User: The target is the DUF3052 domain-containing protein from Actinomycetota, and the binder is a nanobody. Residues are numbered sequentially along each chain.
Target sequence: MSATTTPLPRKLGLTGEIVFTVRHAPAGFAALLEAEGGTGDAIWQQTMLAPIDVVIAFHTRRDALVAEWPKLTAPLASDGAVWVAWPTHDTDPVTGSPADLSADRARAALEPLGWVPAKSCTIDETWSAARFERRQRPLRPKEAARARRGR
Starting design: EVQLQASGGGFVQPGGSLRLSCAASGALFRNGVMGWFRQAPGKEREFVSAIAWNPGGRHYYADSVKGRFTISRDNSKNTVYLQMNSLRAEDTATYYCAWDRIFSDTGEYEYWGQGTQVTVSS

Computed backbone of the complex, before any changes:
């Protein structure tokens, strides 16, 4: 559940005329978005037809997330992003089995693939999420040296 | 409440053209989608084309009609058009328009119009 006044669709960037797709949504996700103000002019599509601005993917296991990653990212617009959602508590909410995905595990799995977390949110009391974006081009040597000194 | 009325069907020779219309009455869906589906006798209903109702209006086409059919809309009349060119015998079907909040290329739309018959035959 969102702990602040910002509605979930806005936190997820489902604003304006963007195109988004939701993968493996839990029951009630559409109703949750509507209860929090809806998605306005955003286009919700169920297919992976390119281009897509935002993909929201629910996963409980690291290996499943990694296996699906090429499918999630291939249709993304150049500035598109993937929200990865995982169970807040280490348990698959449908099966009761242990989940092996978390903020740290998603980051560890996706950073080697060139994707970095940019922000996070709580979807509800069951699911947490982070927005993953493509890593920008590698810094040139001079830019990298400057960044290290200014940190 | 949305009501949909499809029209414009008819008999045409192969290679000919027809324009279908779907007029909507009732509440406007700012983030809705108008889809066209068709069903030939003895076959499953299949997706043909769709257009999103948001200002940018994204278009969708089944592979079998891409390049031959064009979907468009006229917001002042709450109407969607399907221009069908280079028609083939296999395009013969009852064509239905449908409306939903979420685009899908399956037949899971909330509102359906009555069909209009398209027959392509020499």
């Amino acid at each position: 559940m969102s702990a602040t006044t910002t509605p979930l669709p806005r936190k997820l960037g489902l604003t304006g005329e963007i195109v988004f797709t939701v993968r493996h949504a839990p029951a009630g996700f559409a109703a949750l978005l509507e209860a929090e103000g809806g998605t306005g002019d955003a286009i919700w599509q169920q297919t992976m037809l390119a281009p897509i601005d935002v993909v929201i993917a629910f996963h409980t296991r690291r290996d499943a997330l990694v296996a699906e990653w090429p499918k999630l990212t291939a249709p993304l617009a150049s500035d598109g992003a993937v929200w990865v959602a995982w169970p807040t508590h280490d348990t698959d909410p449908v099966t009761g089995s242990p989940a092996d995905l978390s903020a740290d595990r998603a980051r560890a799995a996706l950073e080697p693939l060139g994707w970095v977390p940019a922000k996070s949110c709580t979807i509800d009391e069951t699911w947490s999420a982070a927005r993953f974006e493509r890593r920008q081009r590698p810094l040139r040597p001079k830019e990298a040296a400057r960044a290290r000194r200014g940190r | 409440e949305v009501q949909l009325q499809a029209s414009g069907g008819g008999f045409v020779q192969p290679g000919g053209s027809l324009r279908l219309s779907c007029a909507a009455s009732g509440a406007l869906f700012r983030n809705g989608v108008m889809g066209w589906f068709r069903q030939a006798p003895g076959k499953e209903r299949e997706f043909v084309s769709a257009i999103a109702w948001n200002p940018g209006g994204r278009h969708y086409y089944a592979d079998s009609v891409k390049g031959r059919f064009t979907i468009s809309r006229d917001n002042s009349k709450n109407t969607v058009y399907l221009q069908m060119n280079s028609l083939r015998a296999e395009d013969t079907a009852t064509y239905y328009c449908a409306w939903d909040r979420i685009f899908s290329d399956t037949g899971e739309y909330e509102y359906w119009g009555q069909g209009t018959q398209v027959t392509v035959s020499s």

Model: Everything here, structures and binding effects alike, is computed; no laboratory measurement stands behind it.

User: The first variant has two mutations: alanine in place of Gly56 in CDR2, and leucine in place of Phe103 in CDR3. In the starting model, Gly56 forms a backbone hydrogen bond to the target's Glu17. Phe103 pairs backbone to backbone with the target's Trp44 and Gln46 and packs on its Gln45 and Thr47. Is the pair likely to make the binder stickier toward the target?

Model: No, it is predicted to be much less sticky, so the starting design remains the working design. The model finds no trustworthy placement for this variant, so its new contacts can't be read. Leucine lacks phenylalanine's flat aromatic ring, which may matter against Gln45 and Thr47, but the two mutations can't be separated.

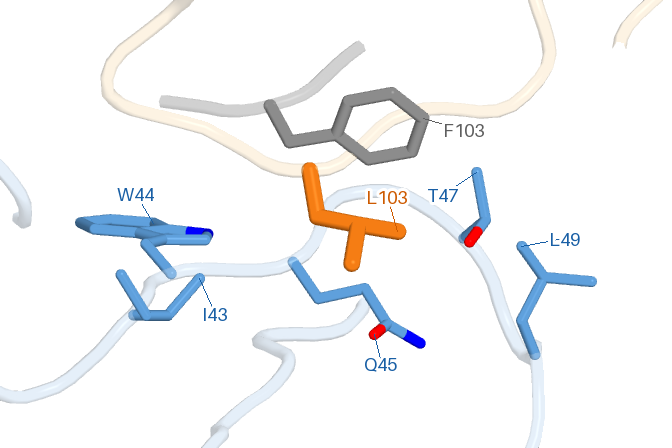
Leucine in place of the binder's Phe103, with the old side chain in gray, the new one in orange and the target's Ile43, Trp44, Gln45, Thr47 and Leu49 in blue. Only one of the repeated predictions is pictured each time, with dashes for its possible hydrogen bonds; only those that persist from model to model count as bonds in the text.

User: Next, a single mutation in CDR2: alanine in place of Pro55, which packs on the target's Glu17 and Asp41. Would you expect it to loosen this binder's hold on the target?

Model: Yes, the hold is predicted to loosen, and the working design stays as it was. Again the modelled pose is too uncertain to show what the new residue touches. Alanine is smaller than proline and offers less surface to the two acidic residues, which may contribute in this pose.

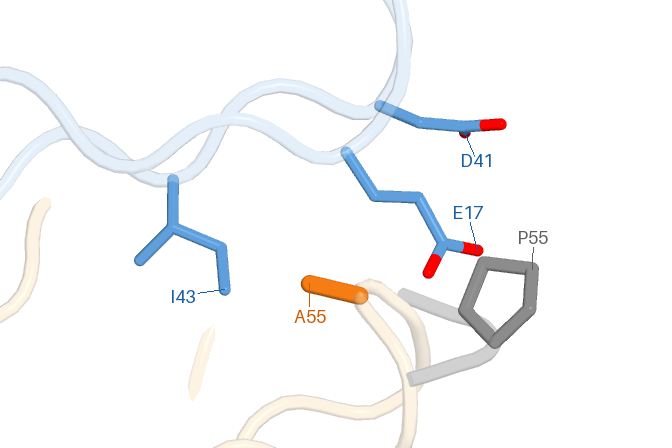
Alanine in place of the binder's Pro55, laid onto the earlier design's pose, near the target's Glu17, Asp41 and Ile43.

User: Now threonine in place of Ala52, also in CDR2. Ala52 packs on the target's Ile43. Gain, loss or no change?

Model: A predicted gain, so Thr52 is carried forward in the working design. Thr52 still packs on Ile43, but the whole binder shifts. The binder's Arg30 now packs on the target's Asp41 and forms a salt bridge with it, and Asn31 packs there too. In exchange, Asn54 loses Ile43, Pro55 loses Asp41, and Arg58 loses a hydrogen bond to the backbone of Leu49. Since the mutated position keeps the same partner, the gain probably comes from the new pose as a whole.

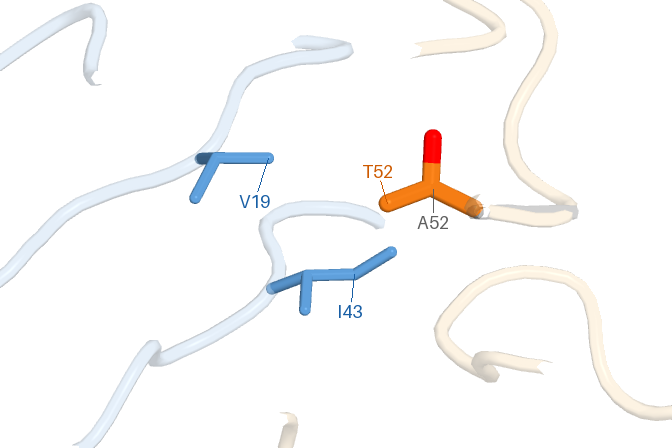
Threonine in place of the binder's Ala52, with the old binder laid onto the new pose, near the target's Val19 and Ile43.

User: With Thr52 in place, take two mutations: proline in place of Phe29 in CDR1, and alanine in place of Pro55 once more. Phe29 has no steady contact with the target, while Pro55 now packs on Glu17 alone. Is this variant likely to be stickier?

Model: Yes, stickier by prediction, and both mutations join the working design. Pro29 still has no steady contact. Ala55 packs on the target's Glu17 and adds a backbone hydrogen bond to it. Elsewhere, Asn54 regains Ile43 and Tyr60 bonds to Gln45, while Asn31 loses its bond to the backbone of Gly40, and Phe103 and Asp105 let go of Leu49. Alanine's small side chain may let the binder's backbone sit close to Glu17. The same alanine looked harmful in the starting design, so its value seems to depend on its surroundings, and Pro29's share is unknown.

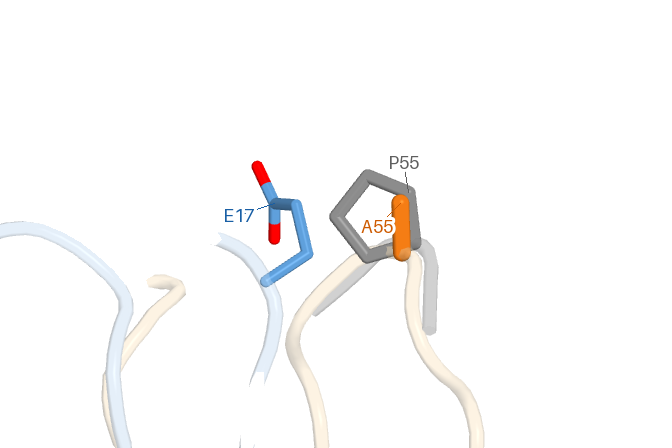
Alanine in place of the binder's Pro55, beside the target's Glu17.

User: Turning to CDR3, consider leucine in place of Ile102 together with tyrosine in place of Asp105. Ile102 packs on the target's Gln46, and Asp105 on its Thr47. Would you expect the pair to loosen the hold?

Model: Yes, it is predicted to loosen greatly, and neither mutation is kept. No reliable pose emerges, so the new contacts are unknown. Tyrosine is much bulkier than aspartate and may not fit beside Thr47, though the change at 102 could equally be to blame.

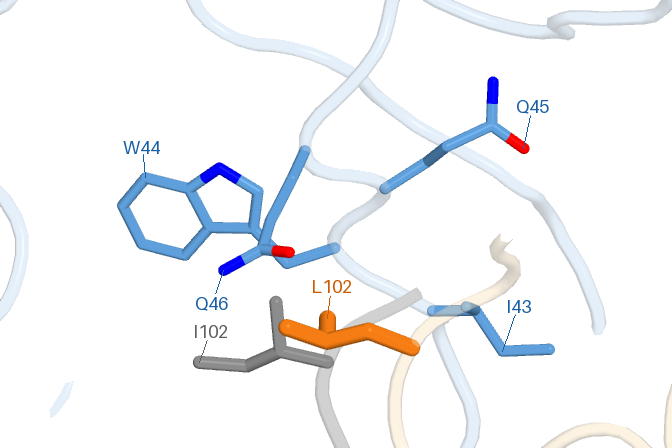
Leucine in place of the binder's Ile102, near the target's Ile43, Trp44, Gln45 and Gln46.

User: In CDR1, try lysine in place of Asn31 and leucine in place of Gly32. Asn31 packs on the target's Asp41, and Gly32 only grazes Ile43. Gain, loss or no change?

Model: A large predicted loss; the working design is unchanged. Locally, Lys31 looks busy: it packs on the target's Gly40 and Asp41 and hydrogen-bonds to the backbone of Gly40 and Ala42. Leu32 still only grazes Ile43. Val33 gains packing on Ile43, and Gly56 a backbone bond to Glu17. But Arg30 loses its salt bridge with Glu17, and Arg58 loses its packing on Val19 and Pro51. Two larger side chains in this loop may disturb their neighbors more than they help.

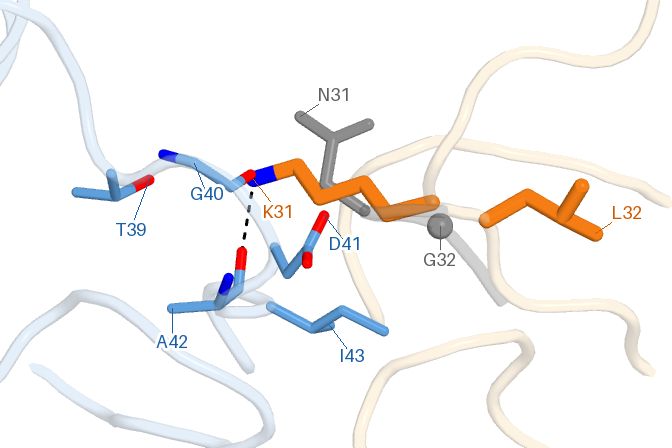
Lysine in place of the binder's Asn31 and leucine in place of its Gly32, near the target's Thr39, Gly40, Asp41, Ala42 and Ile43.

User: What about tyrosine in place of Arg30 in CDR1, with methionine in place of Ile102 in CDR3? Arg30 forms salt bridges with the target's Glu17 and Asp41 and packs on Asp41; Ile102 packs on Gln46. Is the result likely to be stickier?

Model: No, less sticky by prediction, so Arg30 and Ile102 stay. Tyr30 still packs on Glu17 and Asp41 and hydrogen-bonds to Glu17, and Met102 reaches both Trp44 and Gln46. These contacts look respectable and don't explain the loss.

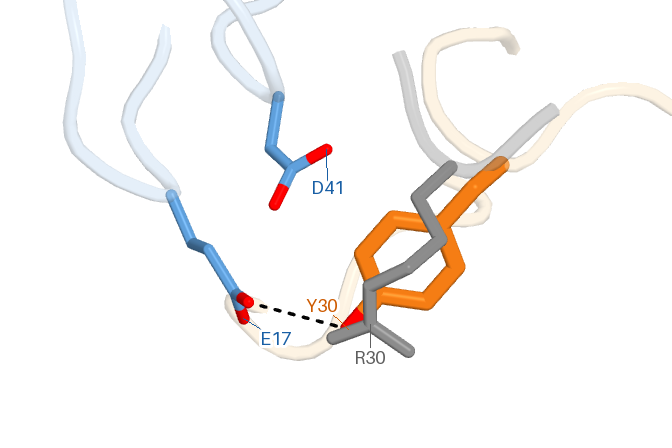
Tyrosine in place of the binder's Arg30, near the target's Glu17 and Asp41.

User: Consider tyrosine in place of Arg58 in CDR2 and isoleucine in place of Arg101 in CDR3. Arg58 packs on the target's Val19 and Pro51 and forms a salt bridge with Asp53, while Arg101 makes only slight contact with Ile43. Does this loosen the hold?

Model: Yes, by a wide margin in the prediction, and both arginines remain. Tyr58 packs on Val19, Pro51 and Asp53 and hydrogen-bonds to Asp53, but it carries no positive charge to pair with that acid, a plausible part of the loss. Ile101 has slight contact with Ile43 and Trp44. Asn31 gains a bond to the backbone of Asp41, while Arg30 stops packing on that residue.

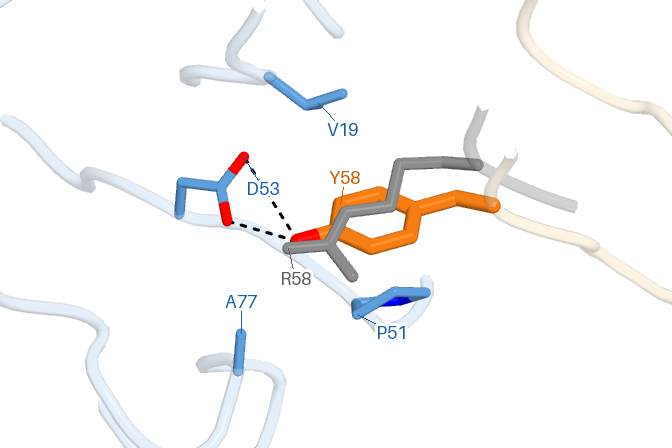
Tyrosine in place of the binder's Arg58, near the target's Val19, Pro51, Asp53 and Ala77.

User: Then methionine in place of Arg58, with tyrosine in place of Ile102. The old residues touch what they did before: Val19, Pro51 and Asp53 for Arg58, Gln46 for Ile102. Gain, loss or no change?

Model: Loss, according to the prediction, and the working design stands. Met58 packs only on the target's Val19; uncharged, it can't replace the salt bridge with Asp53. Tyr102 does pack on Trp44 and Gln46, and Phe103 picks up Leu49, but Tyr60 loses its hydrogen bond to Gln45. The missing charge at 58 is a likely factor, though not an isolated one.

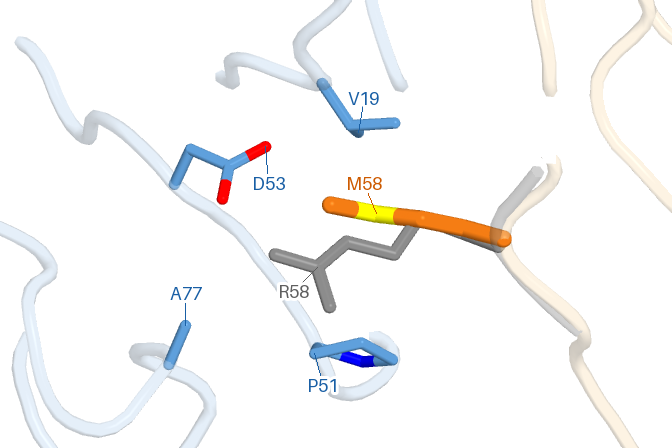
Methionine in place of the binder's Arg58, near the target's Val19, Pro51, Asp53 and Ala77.

User: Suppose tryptophan takes the place of Arg30, and valine that of Asp105. Arg30 still has its salt bridges with the target's Glu17 and Asp41, and Asp105 packs on Thr47. Is that likely to be stickier?

Model: No, much less sticky by prediction, and neither is adopted. The model can't place this variant with confidence, so there are no contacts to interpret. Tryptophan's bulk is one possible problem, valine's lack of polarity another.

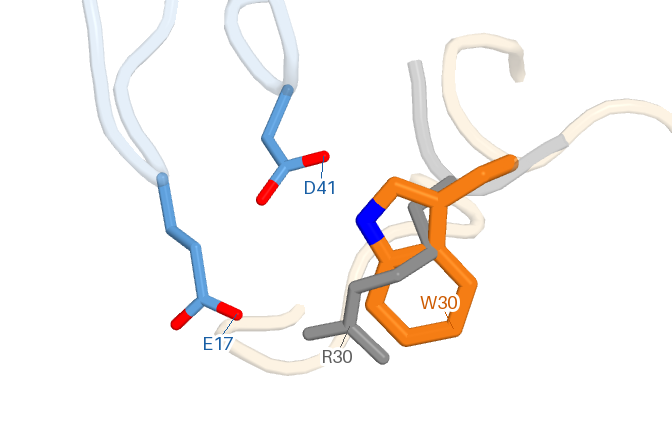
Tryptophan in place of the binder's Arg30, near the target's Glu17 and Asp41.

User: Tyrosine in place of Arg58 again, this time with alanine in place of Ile102. The old contacts are the same: Val19, Pro51 and the Asp53 salt bridge at 58, Gln46 at 102. Would you expect a looser hold?

Model: Yes, looser by prediction, and the working design is kept. Tyr58 makes the same contacts as in its earlier trial, including the hydrogen bond to Asp53. Ala102 is left with only slight contact with the target's Trp44 and Gln46, as its small side chain would suggest. Phe103 gains Leu49, but Phe47 loses it, and Asn54 gives up both Ile43 and its bond to the backbone of Asp41.

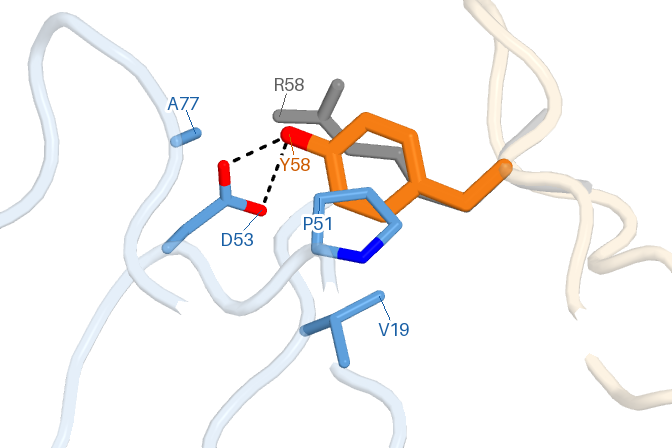
Tyrosine in place of the binder's Arg58, in the variant that also changes Ile102, near the target's Val19, Pro51, Asp53 and Ala77.

User: A single mutation in CDR1: tyrosine in place of Asn31, which packs on the target's Asp41. Gain, loss or no change?

Model: A large loss is predicted, and Asn31 stays. Tyr31 still packs on Asp41, but its neighbor Arg30 loses its packing there and its salt bridges with both Glu17 and Asp41. The bulkier ring probably disturbs the loop around it. With only one mutation, the predicted harm belongs to this tyrosine.

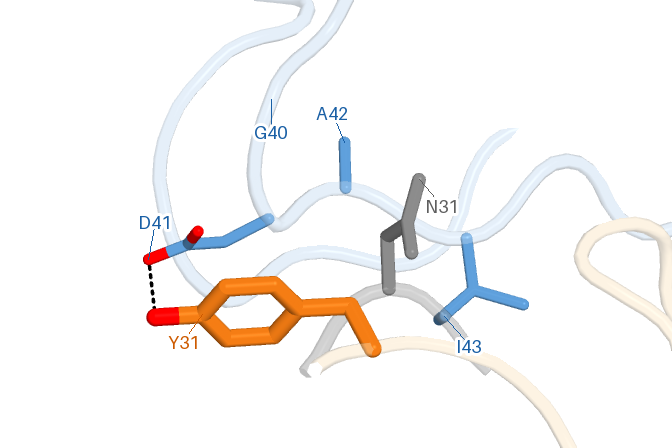
Tyrosine in place of the binder's Asn31, near the target's Gly40, Asp41, Ala42 and Ile43.

User: Now threonine in place of Arg58 and tryptophan in place of Phe103. Arg58 has its usual contacts with Val19, Pro51 and Asp53. Phe103 pairs by backbone with the target's Trp44 and Gln46 and packs on Gln45. Is the variant likely to be stickier?

Model: No, far less sticky in the prediction, so both residues are retained. Trp103 actually gains contacts: it packs on Ile43, Gln45 and Leu49, hydrogen-bonds to Gln45 and keeps the backbone pairing. Thr58, short and uncharged, packs only on Pro51. Losing the charge opposite Asp53 may outweigh what the larger ring adds.

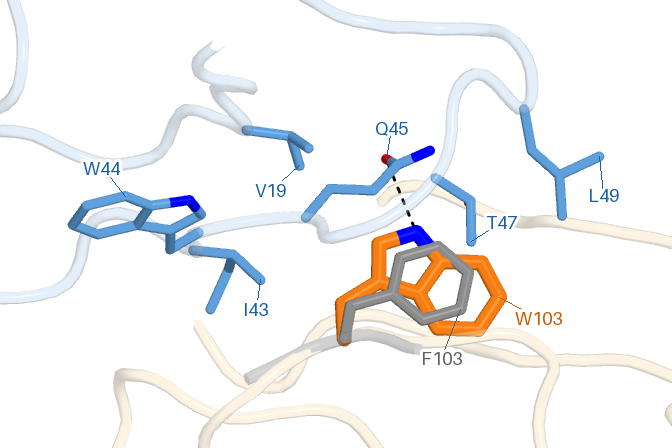
Tryptophan in place of the binder's Phe103, near the target's Val19, Ile43, Trp44, Gln45, Thr47 and Leu49.

User: Next, aspartate in place of Gly32 and arginine in place of Ala55. Gly32 just brushes the target's Ile43, while Ala55 packs on Glu17 and bonds to it through its backbone. Does this loosen the hold?

Model: Yes, it is predicted to loosen severely, and the working design doesn't change. There is no dependable pose to examine. Opposite charges might have favored Arg55 beside Glu17, so simple charge matching doesn't account for the result, and the two mutations can't be told apart.

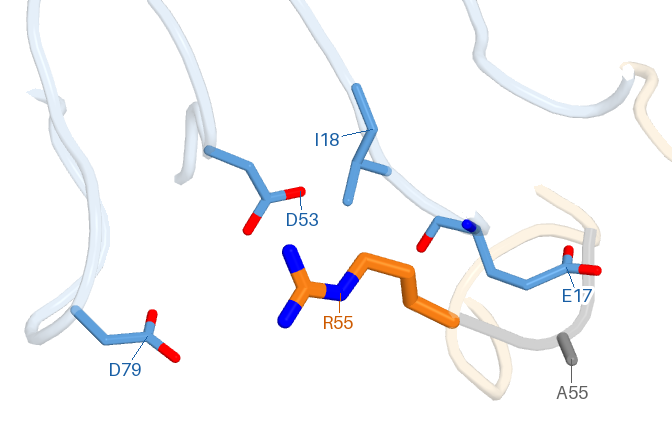
Arginine in place of the binder's Ala55, laid onto the earlier design's pose, near the target's Glu17, Ile18, Asp53 and Asp79.

User: Back in CDR3, isoleucine in place of Phe103 and asparagine in place of Asp105. Phe103 has its backbone pairing and its packing on Gln45, and Asp105 packs on Thr47. Gain, loss or no change?

Model: Loss, and a large one by prediction; neither mutation is kept. Ile103 preserves the backbone pairing and packs on the target's Val19, Ile43 and Gln45. Asn105 has only slight contact with Thr47, and Tyr60 loses its hydrogen bond to Gln45. Isoleucine has no aromatic ring, which may count against it, but the blame can't be divided.

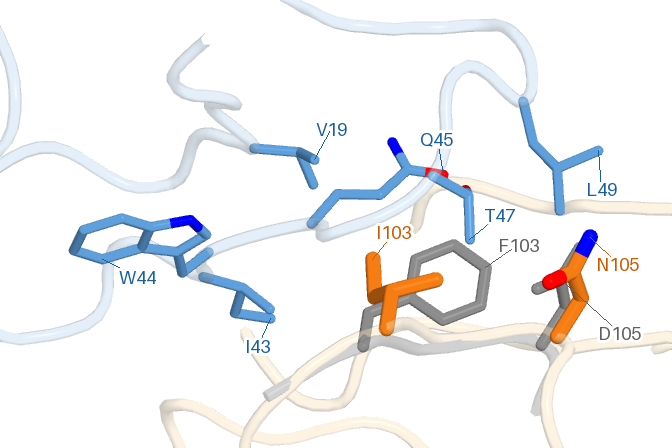
Isoleucine in place of the binder's Phe103 and asparagine in place of its Asp105, near the target's Val19, Ile43, Trp44, Gln45, Thr47 and Leu49.

User: Consider asparagine in place of Arg30 and lysine in place of Arg58. Arg30 bridges to the target's Glu17 and Asp41; Arg58 packs on Val19 and Pro51 and bridges to Asp53. Is the pair likely to be stickier?

Model: Yes, stickier by prediction, and both enter the working design. Lys58 keeps everything Arg58 had, including the salt bridge, as its positive charge allows. Asn30 still packs on Asp41 but gives up both salt bridges, so those were evidently not essential. The contacts don't show where the improvement comes from, or which mutation brings it.

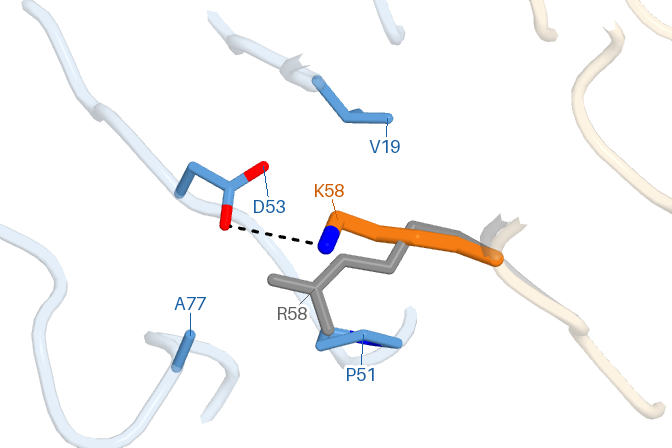
Lysine in place of the binder's Arg58, near the target's Val19, Pro51, Asp53 and Ala77.

User: Finally for CDR2, aspartate in place of Gly56, which has only slight contact with the target's Glu17. Would you expect it to loosen the hold?

Model: Yes, the prediction is a looser hold, and Gly56 stays. Asp56 places a negative charge close to the target's Asp53, and like charges repel, which is the likely reason. Asn30 also loses its packing on Asp41, Ala55 its packing on Glu17, and Asn54 its bond to the backbone of Ile18.

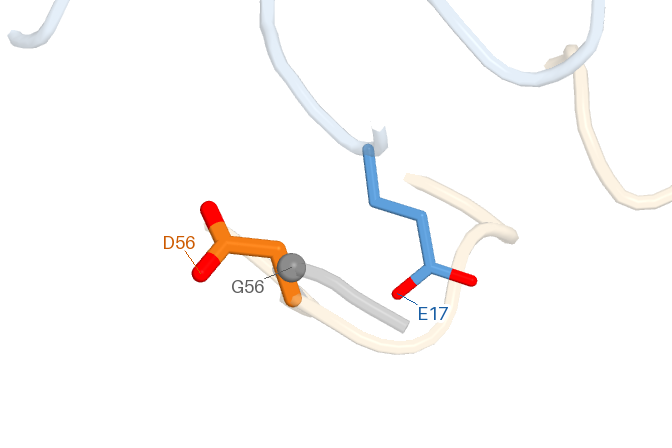
Aspartate in place of the binder's Gly56, near the target's Glu17.

User: Which design stands best overall?

Model: The one carrying Pro29, Asn30, Thr52, Ala55 and Lys58. It is predicted to be far better than the starting design, though its modelled interface earns only moderate confidence.
Best design: EVQLQASGGGFVQPGGSLRLSCAASGALPNNGVMGWFRQAPGKEREFVSAITWNAGGKHYYADSVKGRFTISRDNSKNTVYLQMNSLRAEDTATYYCAWDRIFSDTGEYEYWGQGTQVTVSS

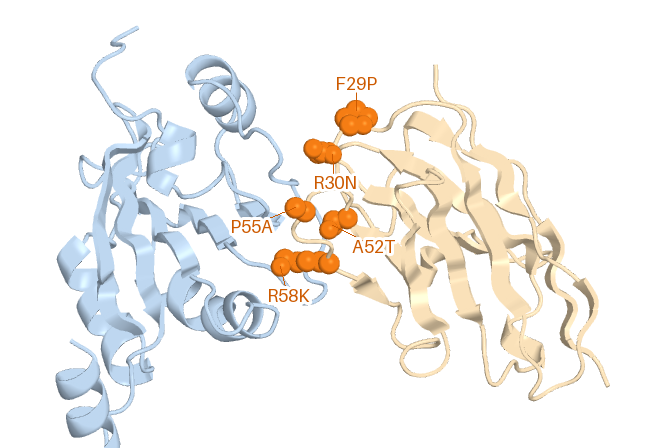
The whole final complex, with the target in pale blue, the binder in pale orange, and the side chains that differ from the start as orange spheres.

User: What, then, does this target want from a binder?

Model: The predictions favor a positive charge at binder position 58, facing the target's Asp53 between Val19 and Pro51. Arginine and lysine both serve, while tyrosine, methionine and threonine all came with losses, though always alongside another mutation.

In CDR3, they favor keeping Phe103, which pairs by backbone with Trp44 and Gln46 and packs on Gln45. Leucine, tryptophan and isoleucine all fared worse, again in company. Ile102 against Gln46 and Asp105 against Thr47 are also best left alone on this evidence, with the same doubt.

In CDR2, Thr52 against Ile43 is the clearest gain, since it was tested alone. A small residue at 55 suits Glu17 in the later pose, but alanine there failed in the starting design. Position 56 should avoid negative charge, because the target's surface here is already acidic.

In CDR1, a compact, polar Asn31 is favored beside Asp41; tyrosine alone was clearly harmful. Asn30 is acceptable together with Lys58, so a charge at 30 is not required. Asn54 and Tyr60 make several contacts in the final model, with Glu17, Asp41 and Ile43 and with Gln45, Leu49 and Pro51 respectively, but neither was mutated, so their importance is only presumed.

Above all, more contacts did not reliably mean a better prediction: Lys31 and Trp103 both gained them in variants that lost.